# Fitting a nanobody to a Rhizobium RpiR-type protein

A leucine on one of the target's helices, with the nanobody's CDR2 gathered around it, was the landmark of this site. It belonged to an HTH rpiR-type domain-containing protein from Rhizobium.

Target sequence: MIDISARRTAPHNYHHLNQLIASGQLDFPDQLRQVARFALANPEIVAFESSKTLATLCGVSPTSVSRFVRHVGFKDFREMKVLFQSRLREMAGPEAFSLAL

Starting nanobody: QVQLQESGGGLVQAGSSLRLACAATGSIYRIDPMGWYRQAPGKQRGMVAIITYNRLTDYADSVKGRFTISRDNAKNTVYLQMNSLKPEDTATYYCHASVQYDEYDFLDYRFYWGQGTQVTVSS

Backbone model:
Amino acid sequence: MIDISARRTAPHNYHHLNQLIASGQLDFPDQLRQVARFALANPEIVAFESSKTLATLCGVSPTSVSRFVRHVGFKDFREMKVLFQSRLREMAGPEAFSLAL
Amino acid sequence: QVQLQESGGGLVQAGSSLRLACAATGSIYRIDPMGWYRQAPGKQRGMVAIITYNRLTDYADSVKGRFTISRDNAKNTVYLQMNSLKPEDTATYYCHASVQYDEYDFLDYRFYWGQGTQVTVSS
């Protein structure tokens, strides 16, 4: 069943995503929680690597990563990647940051 | 403050092997993941191999079957065994580590890069 009214709006940024998780407004079944924990702790992996690499490193299926992305409210993995790229820029500062990193 | 010390690079002939090592020192609860990236002149930096604390691994397609990543969690050290080296493996190899300082502080991660070690493979 497709339920447009249940569709979650994507977080505005990394800190908003973290707030939603910390407050319990966004919660996960066990496999998706593994993805959430790893992604938040390792933004460089999300920012620069494939969804396949993320799935492998989390010990979950590629389908579980896709479910995580939609559960959070992102349109696709690329949208989530952009959010995490912004996080890396915030952490590294303008003069130190490079997309090659 | 954490420091990464890389070793094991050099100039070798095609078909040879090298073993890179990268040791992390400092105040560390856990490093997860650790890995190797490489950059050849005029190219973008790319992942070579990554290993998690629990030893889940991923590799770039171009090195699968030739390179093996491993880690020693007691020494906070990652290794890259590079077999059957090819001229296209020539690059500066960078160690990367995502360092967690406290078991319970979910947001207190830092990432670190080594200074790079040169690997040159002659035909």
């Amino acid at each position: 069943m497709i339920d447009i009214s249940a569709r979650r709006t994507a977080p505005h940024n990394y800190h908003h995503l973290n707030q939603l998780i910390a407050s319990g407004q966004l919660d996960f079944p066990d496999q998706l929680r593994q993805v959430a924990r790893f992604a938040l702790a390792n933004p460089e992996i999300v920012a620069f690597e494939s969804s396949k690499t993320l799935a492998t490193l989390c010990g979950v299926s590629p389908t579980s990563v896709s479910r995580f992305v939609r559960h959070v409210g992102f349109k696709d993995f690329r949208e989530m990647k952009v959010l995490f790229q912004s996080r890396l820029r915030e952490m590294a500062g303008p003069e130190a940051f490079s997309l090659a990193l | 403050q954490v420091q990464l010390q890389e070793s094991g690079g050099g100039l070798v002939q095609a078909g040879s092997s090298l073993r890179l090592a990268c040791a992390a020192t400092g105040s560390i609860y856990r490093i997860d993941p650790m890995g190797w990236y490489r950059q050849a002149p005029g190219k973008q930096r790319g992942m070579v191999a990554i290993i998690t604390y629990n030893r889940l691994t991923d590799y770039a397609d171009s090195v699968k079957g030739r390179f093996t990543i491993s880690r020693d969690n007691a020494k906070n050290t990652v290794y890259l065994q590079m077999n059957s080296l090819k001229p296209e493996d020539t690059a500066t190899y960078y160690c990367h580590a995502s360092v967690q300082y406290d078991e319970y502080d979910f947001l207190d991660y830092r990432f670190y890069w080594g200074q790079g070690t040169q690997v040159t493979v002659s035909s």

Every verdict on binding came from a prediction, and the structures too were computed rather than measured. Numbering ran sequentially along each chain, with no antibody scheme.

That leucine was target L57. Elsewhere, CDR1 rested near target N42, while CDR3 reached across target A41, E44 and M91. Each round was made from, and compared with, the best design so far, the incumbent.

## T57S

We began in CDR2 with T57S, which left predicted binding essentially unchanged. The threonine had only grazed target T56 and L57, and serine made no lasting contact, so there was apparently little to lose. The starting design stayed the incumbent.

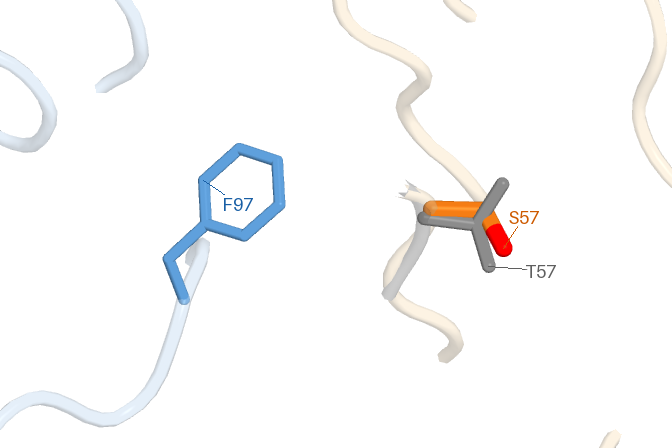
T57S near target F97, with the old binder laid onto the new pose, the old side chain gray, the new one orange and the target blue. Here and below, any dashes link polar atoms that lie close in one sampled model; the discussion ignores those that don't recur across predictions.

## T52M

T52M, also in CDR2, was predicted to impair binding and was dropped. Threonine had rested against target F38 and L57, whereas the methionine variant could not be placed reliably. Perhaps the longer side chain needed more room than this spot offered.

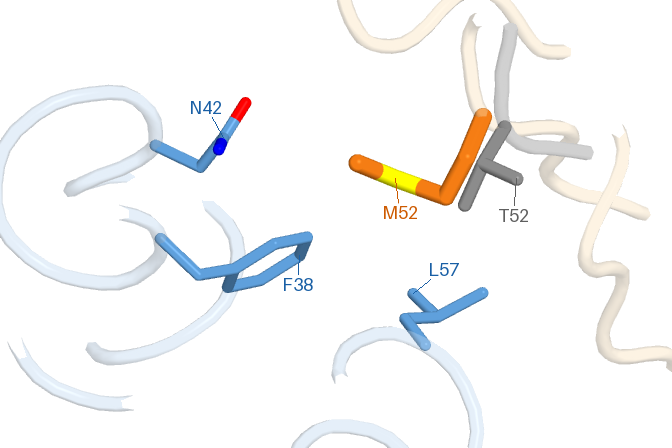
T52M with target F38, N42 and L57.

## I50F

With I50F, predicted binding was reduced. This CDR2 isoleucine had leaned on target L57, a natural pairing of aliphatic side chains. Phenylalanine left the complex uncertain, possibly because a rigid ring fitted less easily, and isoleucine stayed.

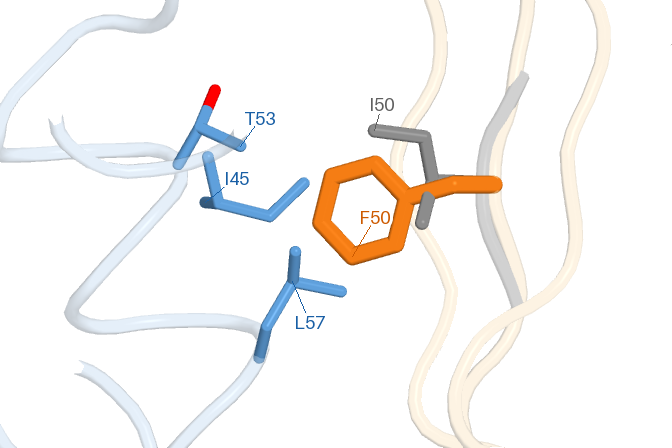
I50F laid onto the earlier design's pose, with target I45, T53 and L57.

## P33I

Over in CDR1, P33I was predicted to impair binding. Proline had sat against target N42 and I45, and no dependable arrangement emerged with isoleucine. Its branched bulk may have been hard to accommodate. The incumbent held.

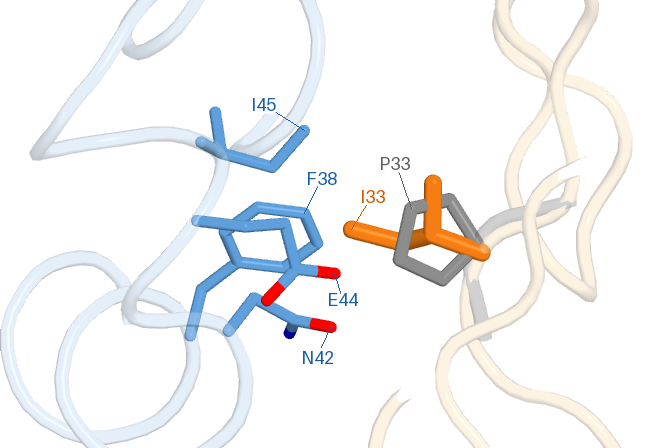
P33I laid onto the earlier design's pose, with target F38, N42, E44 and I45.

## T52S

Back in CDR2, T52S left predicted binding about the same and was not kept. Serine gave up threonine's contact with target F38 and merely brushed L57. Set beside methionine, this suggested a position that tolerated shrinking more readily than growing.

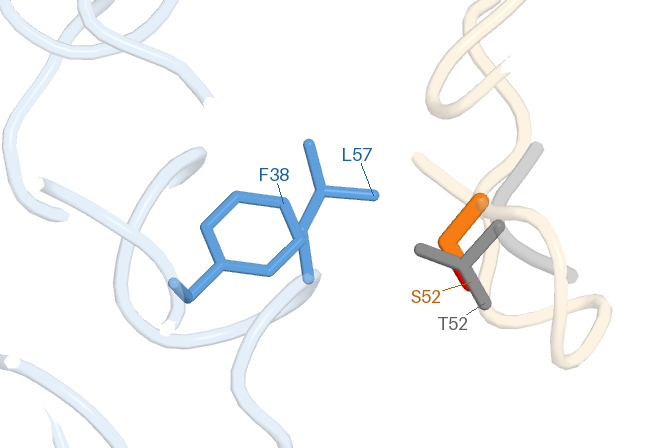
T52S with target F38 and L57.

## D32R

The CDR1 substitution D32R reduced predicted binding and was discarded. Aspartate had only skimmed target F38 and N42, yet arginine yielded no trustworthy model of the complex. Length and charge changed together, and the contacts could not tell us which mattered.

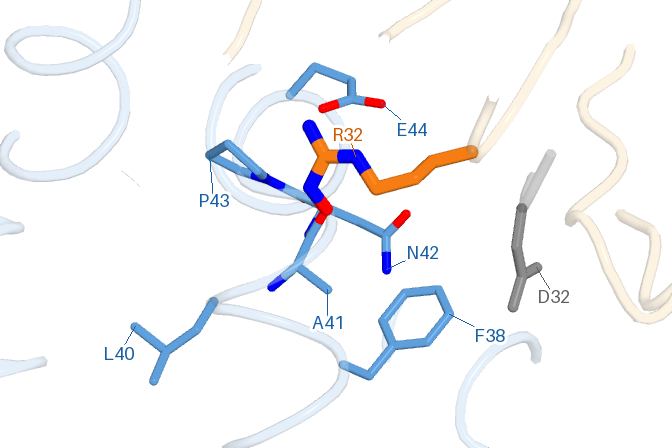
D32R with target F38, A41, N42 and E44.

## D58A

D58A, in CDR2, was predicted to improve binding and became the incumbent. Aspartate had pressed against target T53 and hydrogen-bonded to it; alanine settled against target L57 instead. Binder K64 also no longer lay close to the similarly charged target K52.

Why might giving up a hydrogen bond help? A carboxylate is costly to pull out of water, and a methyl group plausibly made a better neighbour for leucine.

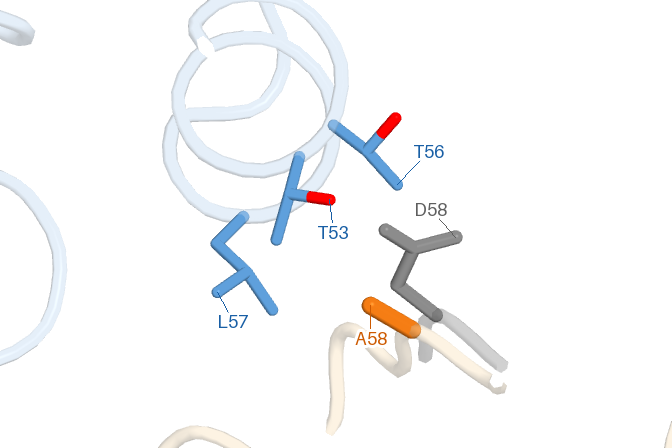
D58A with target T53, T56 and L57.

## L56N

After L56N, predicted binding was much as before. In the incumbent, this CDR2 leucine lay only loosely along target T56 through G59. Asparagine hydrogen-bonded to the backbone of target L57, and binder Y109 gained a bond to target Y14. Those bonds may simply have replaced ones to water. Leucine was retained.

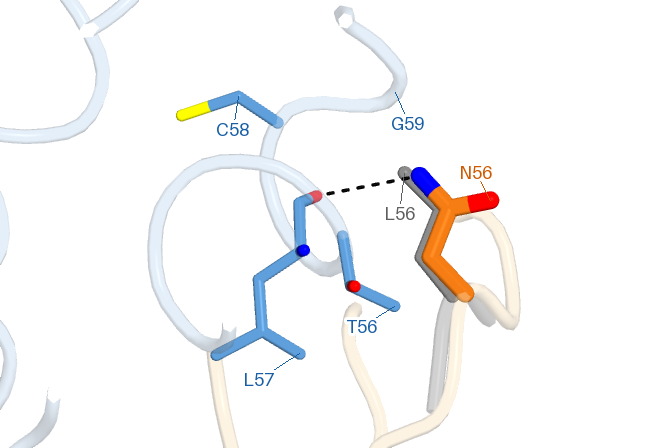
L56N with target T56, L57, C58 and G59.

## S98N

In CDR3, S98N was predicted to improve binding greatly. Serine had scarcely reached target A41 and N42, but asparagine hydrogen-bonded to the A41 backbone and to N42. Its longer reach and its amide, both donor and acceptor, seemed well matched to this polar spot. Although binder K64 came close to target K52 again, S98N joined D58A in the incumbent.

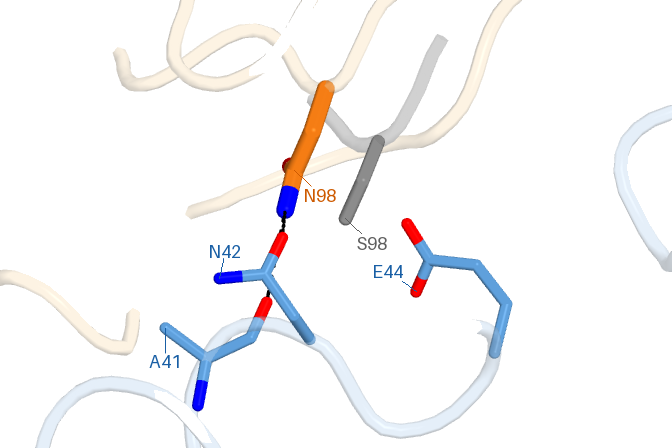
S98N with target A41, N42 and E44.

## L107A

Further along CDR3, L107A sharply reduced predicted binding and was rejected. Leucine had covered target L40 and A41 in the incumbent, while alanine only grazed target Y14 and R87. Binder Y109 also lost its hydrogen bond to the target L40 backbone.

New CDR2 contacts with target F38 and L57 did not compensate. The leucine's nonpolar bulk probably helped seat its loop.

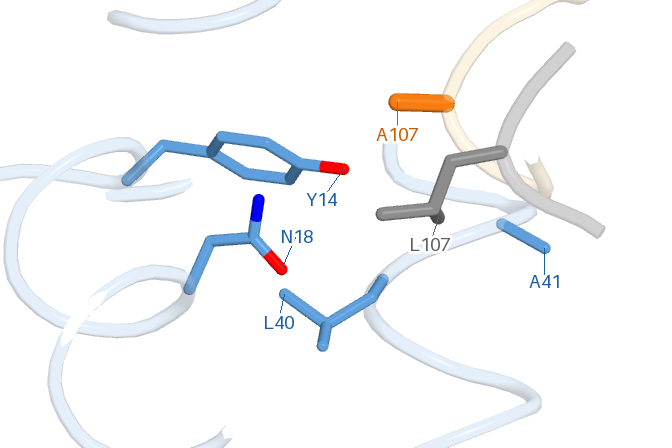
L107A with target Y14, N18, L40 and A41.

## H96G

H96G, at the base of CDR3, was predicted to impair binding severely. Histidine had lain against target E44, and glycine held no stable contact. Binder F106 came away from target A41, and binder F111 from target P43 and M91, though binder I50 picked up target I45.

Swapping a ring for a flexible glycine may have loosened the whole loop. Histidine stayed.

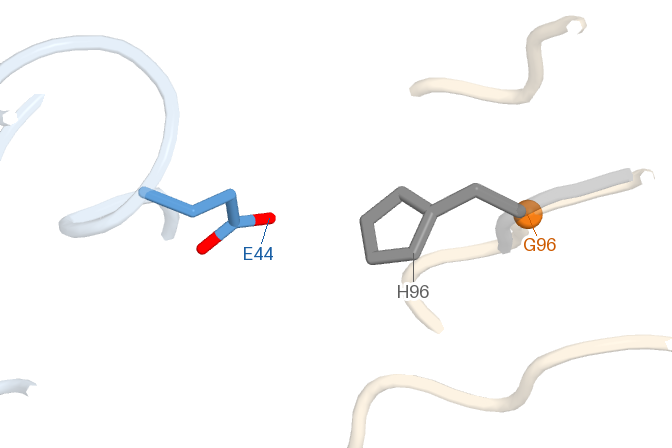
H96G with target E44.

## R55G

R55G made no appreciable difference to predicted binding, and the incumbent stood. Neither residue at this CDR2 position engaged the target consistently, which likely explained why a large, charged side chain could go at so little cost.

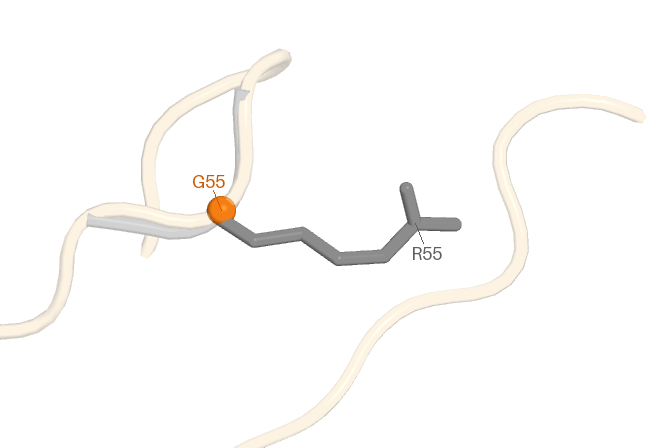
R55G, with no target residue close enough to draw.

## D32N/P33A

Together, the CDR1 substitutions D32N/P33A improved predicted binding, and both were carried forward. Where aspartate had brushed target N42, asparagine hydrogen-bonded to the target A41 backbone. Proline had by now only a light touch on target N42, and alanine touched N42, E44 and I45 just as lightly.

Binder I50, T52 and L56 gained packing against target E49, F38 and L57, respectively. Meanwhile, binder N98 lost its bond to target N42, and binder F106 left target R37. The new backbone bond offered a tempting explanation, but neither substitution was tried alone, so the credit went to the pair.

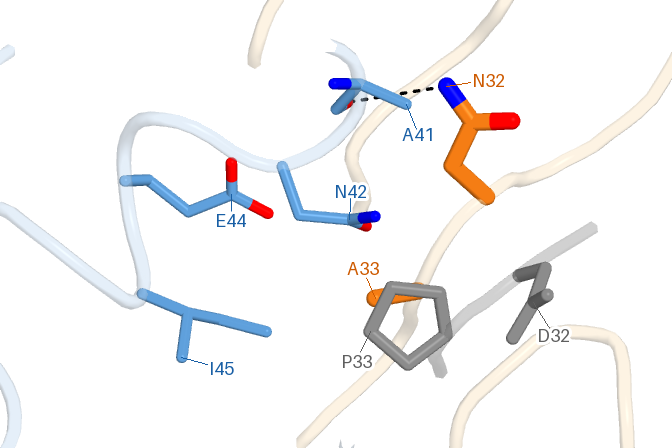
D32N/P33A with target A41, N42, E44 and I45.

## N54D

With N54D in CDR2, predicted binding stayed roughly level. Neither the amide nor the acid found a regular partner on the target. The backbone of binder A33 gained a hydrogen bond to target N42, to no evident benefit, and the substitution was not adopted.

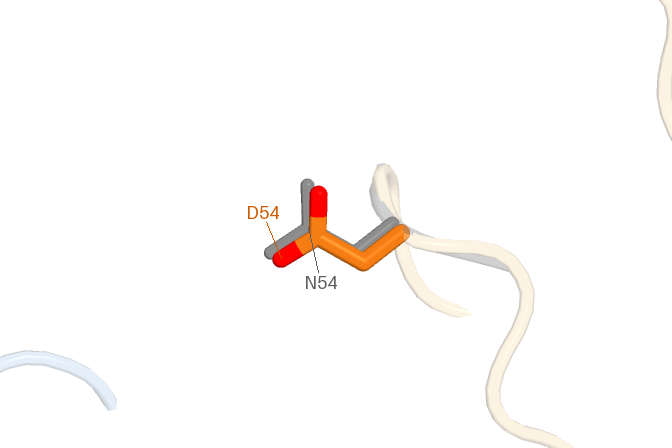
N54D, with no target residue near enough to show.

## N98I

N98I was predicted to impair binding heavily. This CDR3 asparagine had been hydrogen-bonding to the target A41 backbone and to target E44, against which it also packed. With isoleucine, the nanobody found no convincing placement. A similarly sized hydrocarbon could not make those bonds, which supported the idea that the amide mattered. Asparagine remained.

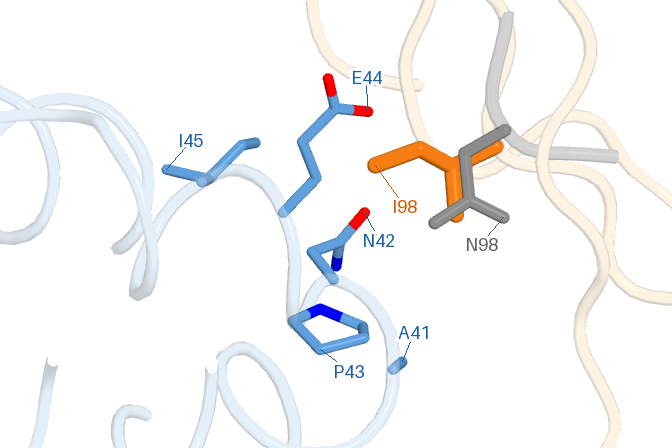
N98I with target A41, N42, P43, E44 and I45.

## L56I/F111Y

L56I/F111Y, spanning CDR2 and CDR3, greatly reduced predicted binding and was set aside. Isoleucine still met target L57. Tyrosine kept phenylalanine's contacts with target P43, E44, L88 and M91, and added a hydrogen bond to E44.

These local contacts did not explain the drop. Elsewhere, however, binder N32 lost its bond to the target A41 backbone, and binder Y109 its bond to target R87. A subtle shift may have been responsible, but neither substitution could be blamed individually.

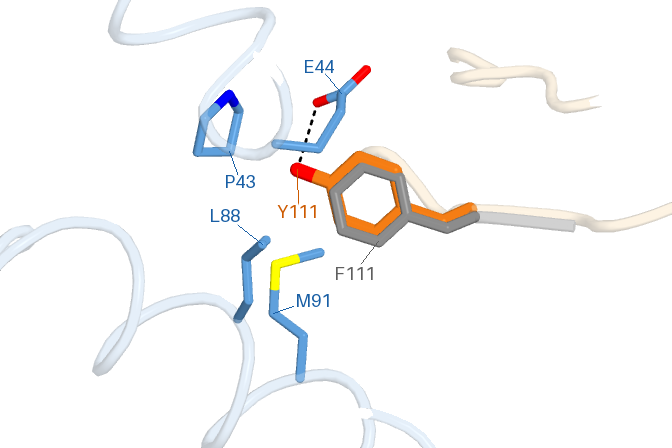
F111Y with target P43, E44, L88 and M91.

## D32N/P33A/D58A/S98N

The best design overall carried D32N/P33A/D58A/S98N. Its predicted binding was greatly improved over the start, and its interface was modelled with confidence.

Final nanobody: QVQLQESGGGLVQAGSSLRLACAATGSIYRINAMGWYRQAPGKQRGMVAIITYNRLTAYADSVKGRFTISRDNAKNTVYLQMNSLKPEDTATYYCHANVQYDEYDFLDYRFYWGQGTQVTVSS

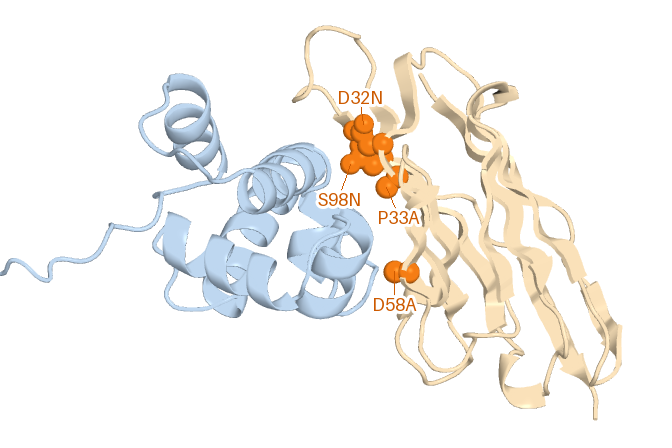
The whole final complex, with the target pale blue, the binder pale orange and side chains that differ from the start as orange spheres.

## What this target wanted

Above all, the predictions favored asparagine at binder position 98, bonding to the target A41 backbone and to E44. They also favored binder N32, aimed at that same backbone, in combination with a small A33.

Around target L57, they favored compact, mostly nonpolar binder side chains: isoleucine at 50, threonine or serine at 52, and alanine over aspartate at 58. In CDR3, they favored keeping H96 against target E44, and the bulk of L107, which ended beside target Y14 and N18. The binder's aromatic Y109 and F111 covered target P43 and M91, though neither was varied alone.

The changes to avoid, by these predictions, were bulkier residues at binder positions 32, 33, 50 and 52, trimming 96 or 107, a hydrocarbon at 98, and the L56I/F111Y pair. Substitutions at the peripheral positions 54, 55 and 57 mattered little, and an extra hydrogen bond alone was no guarantee of improved predicted binding.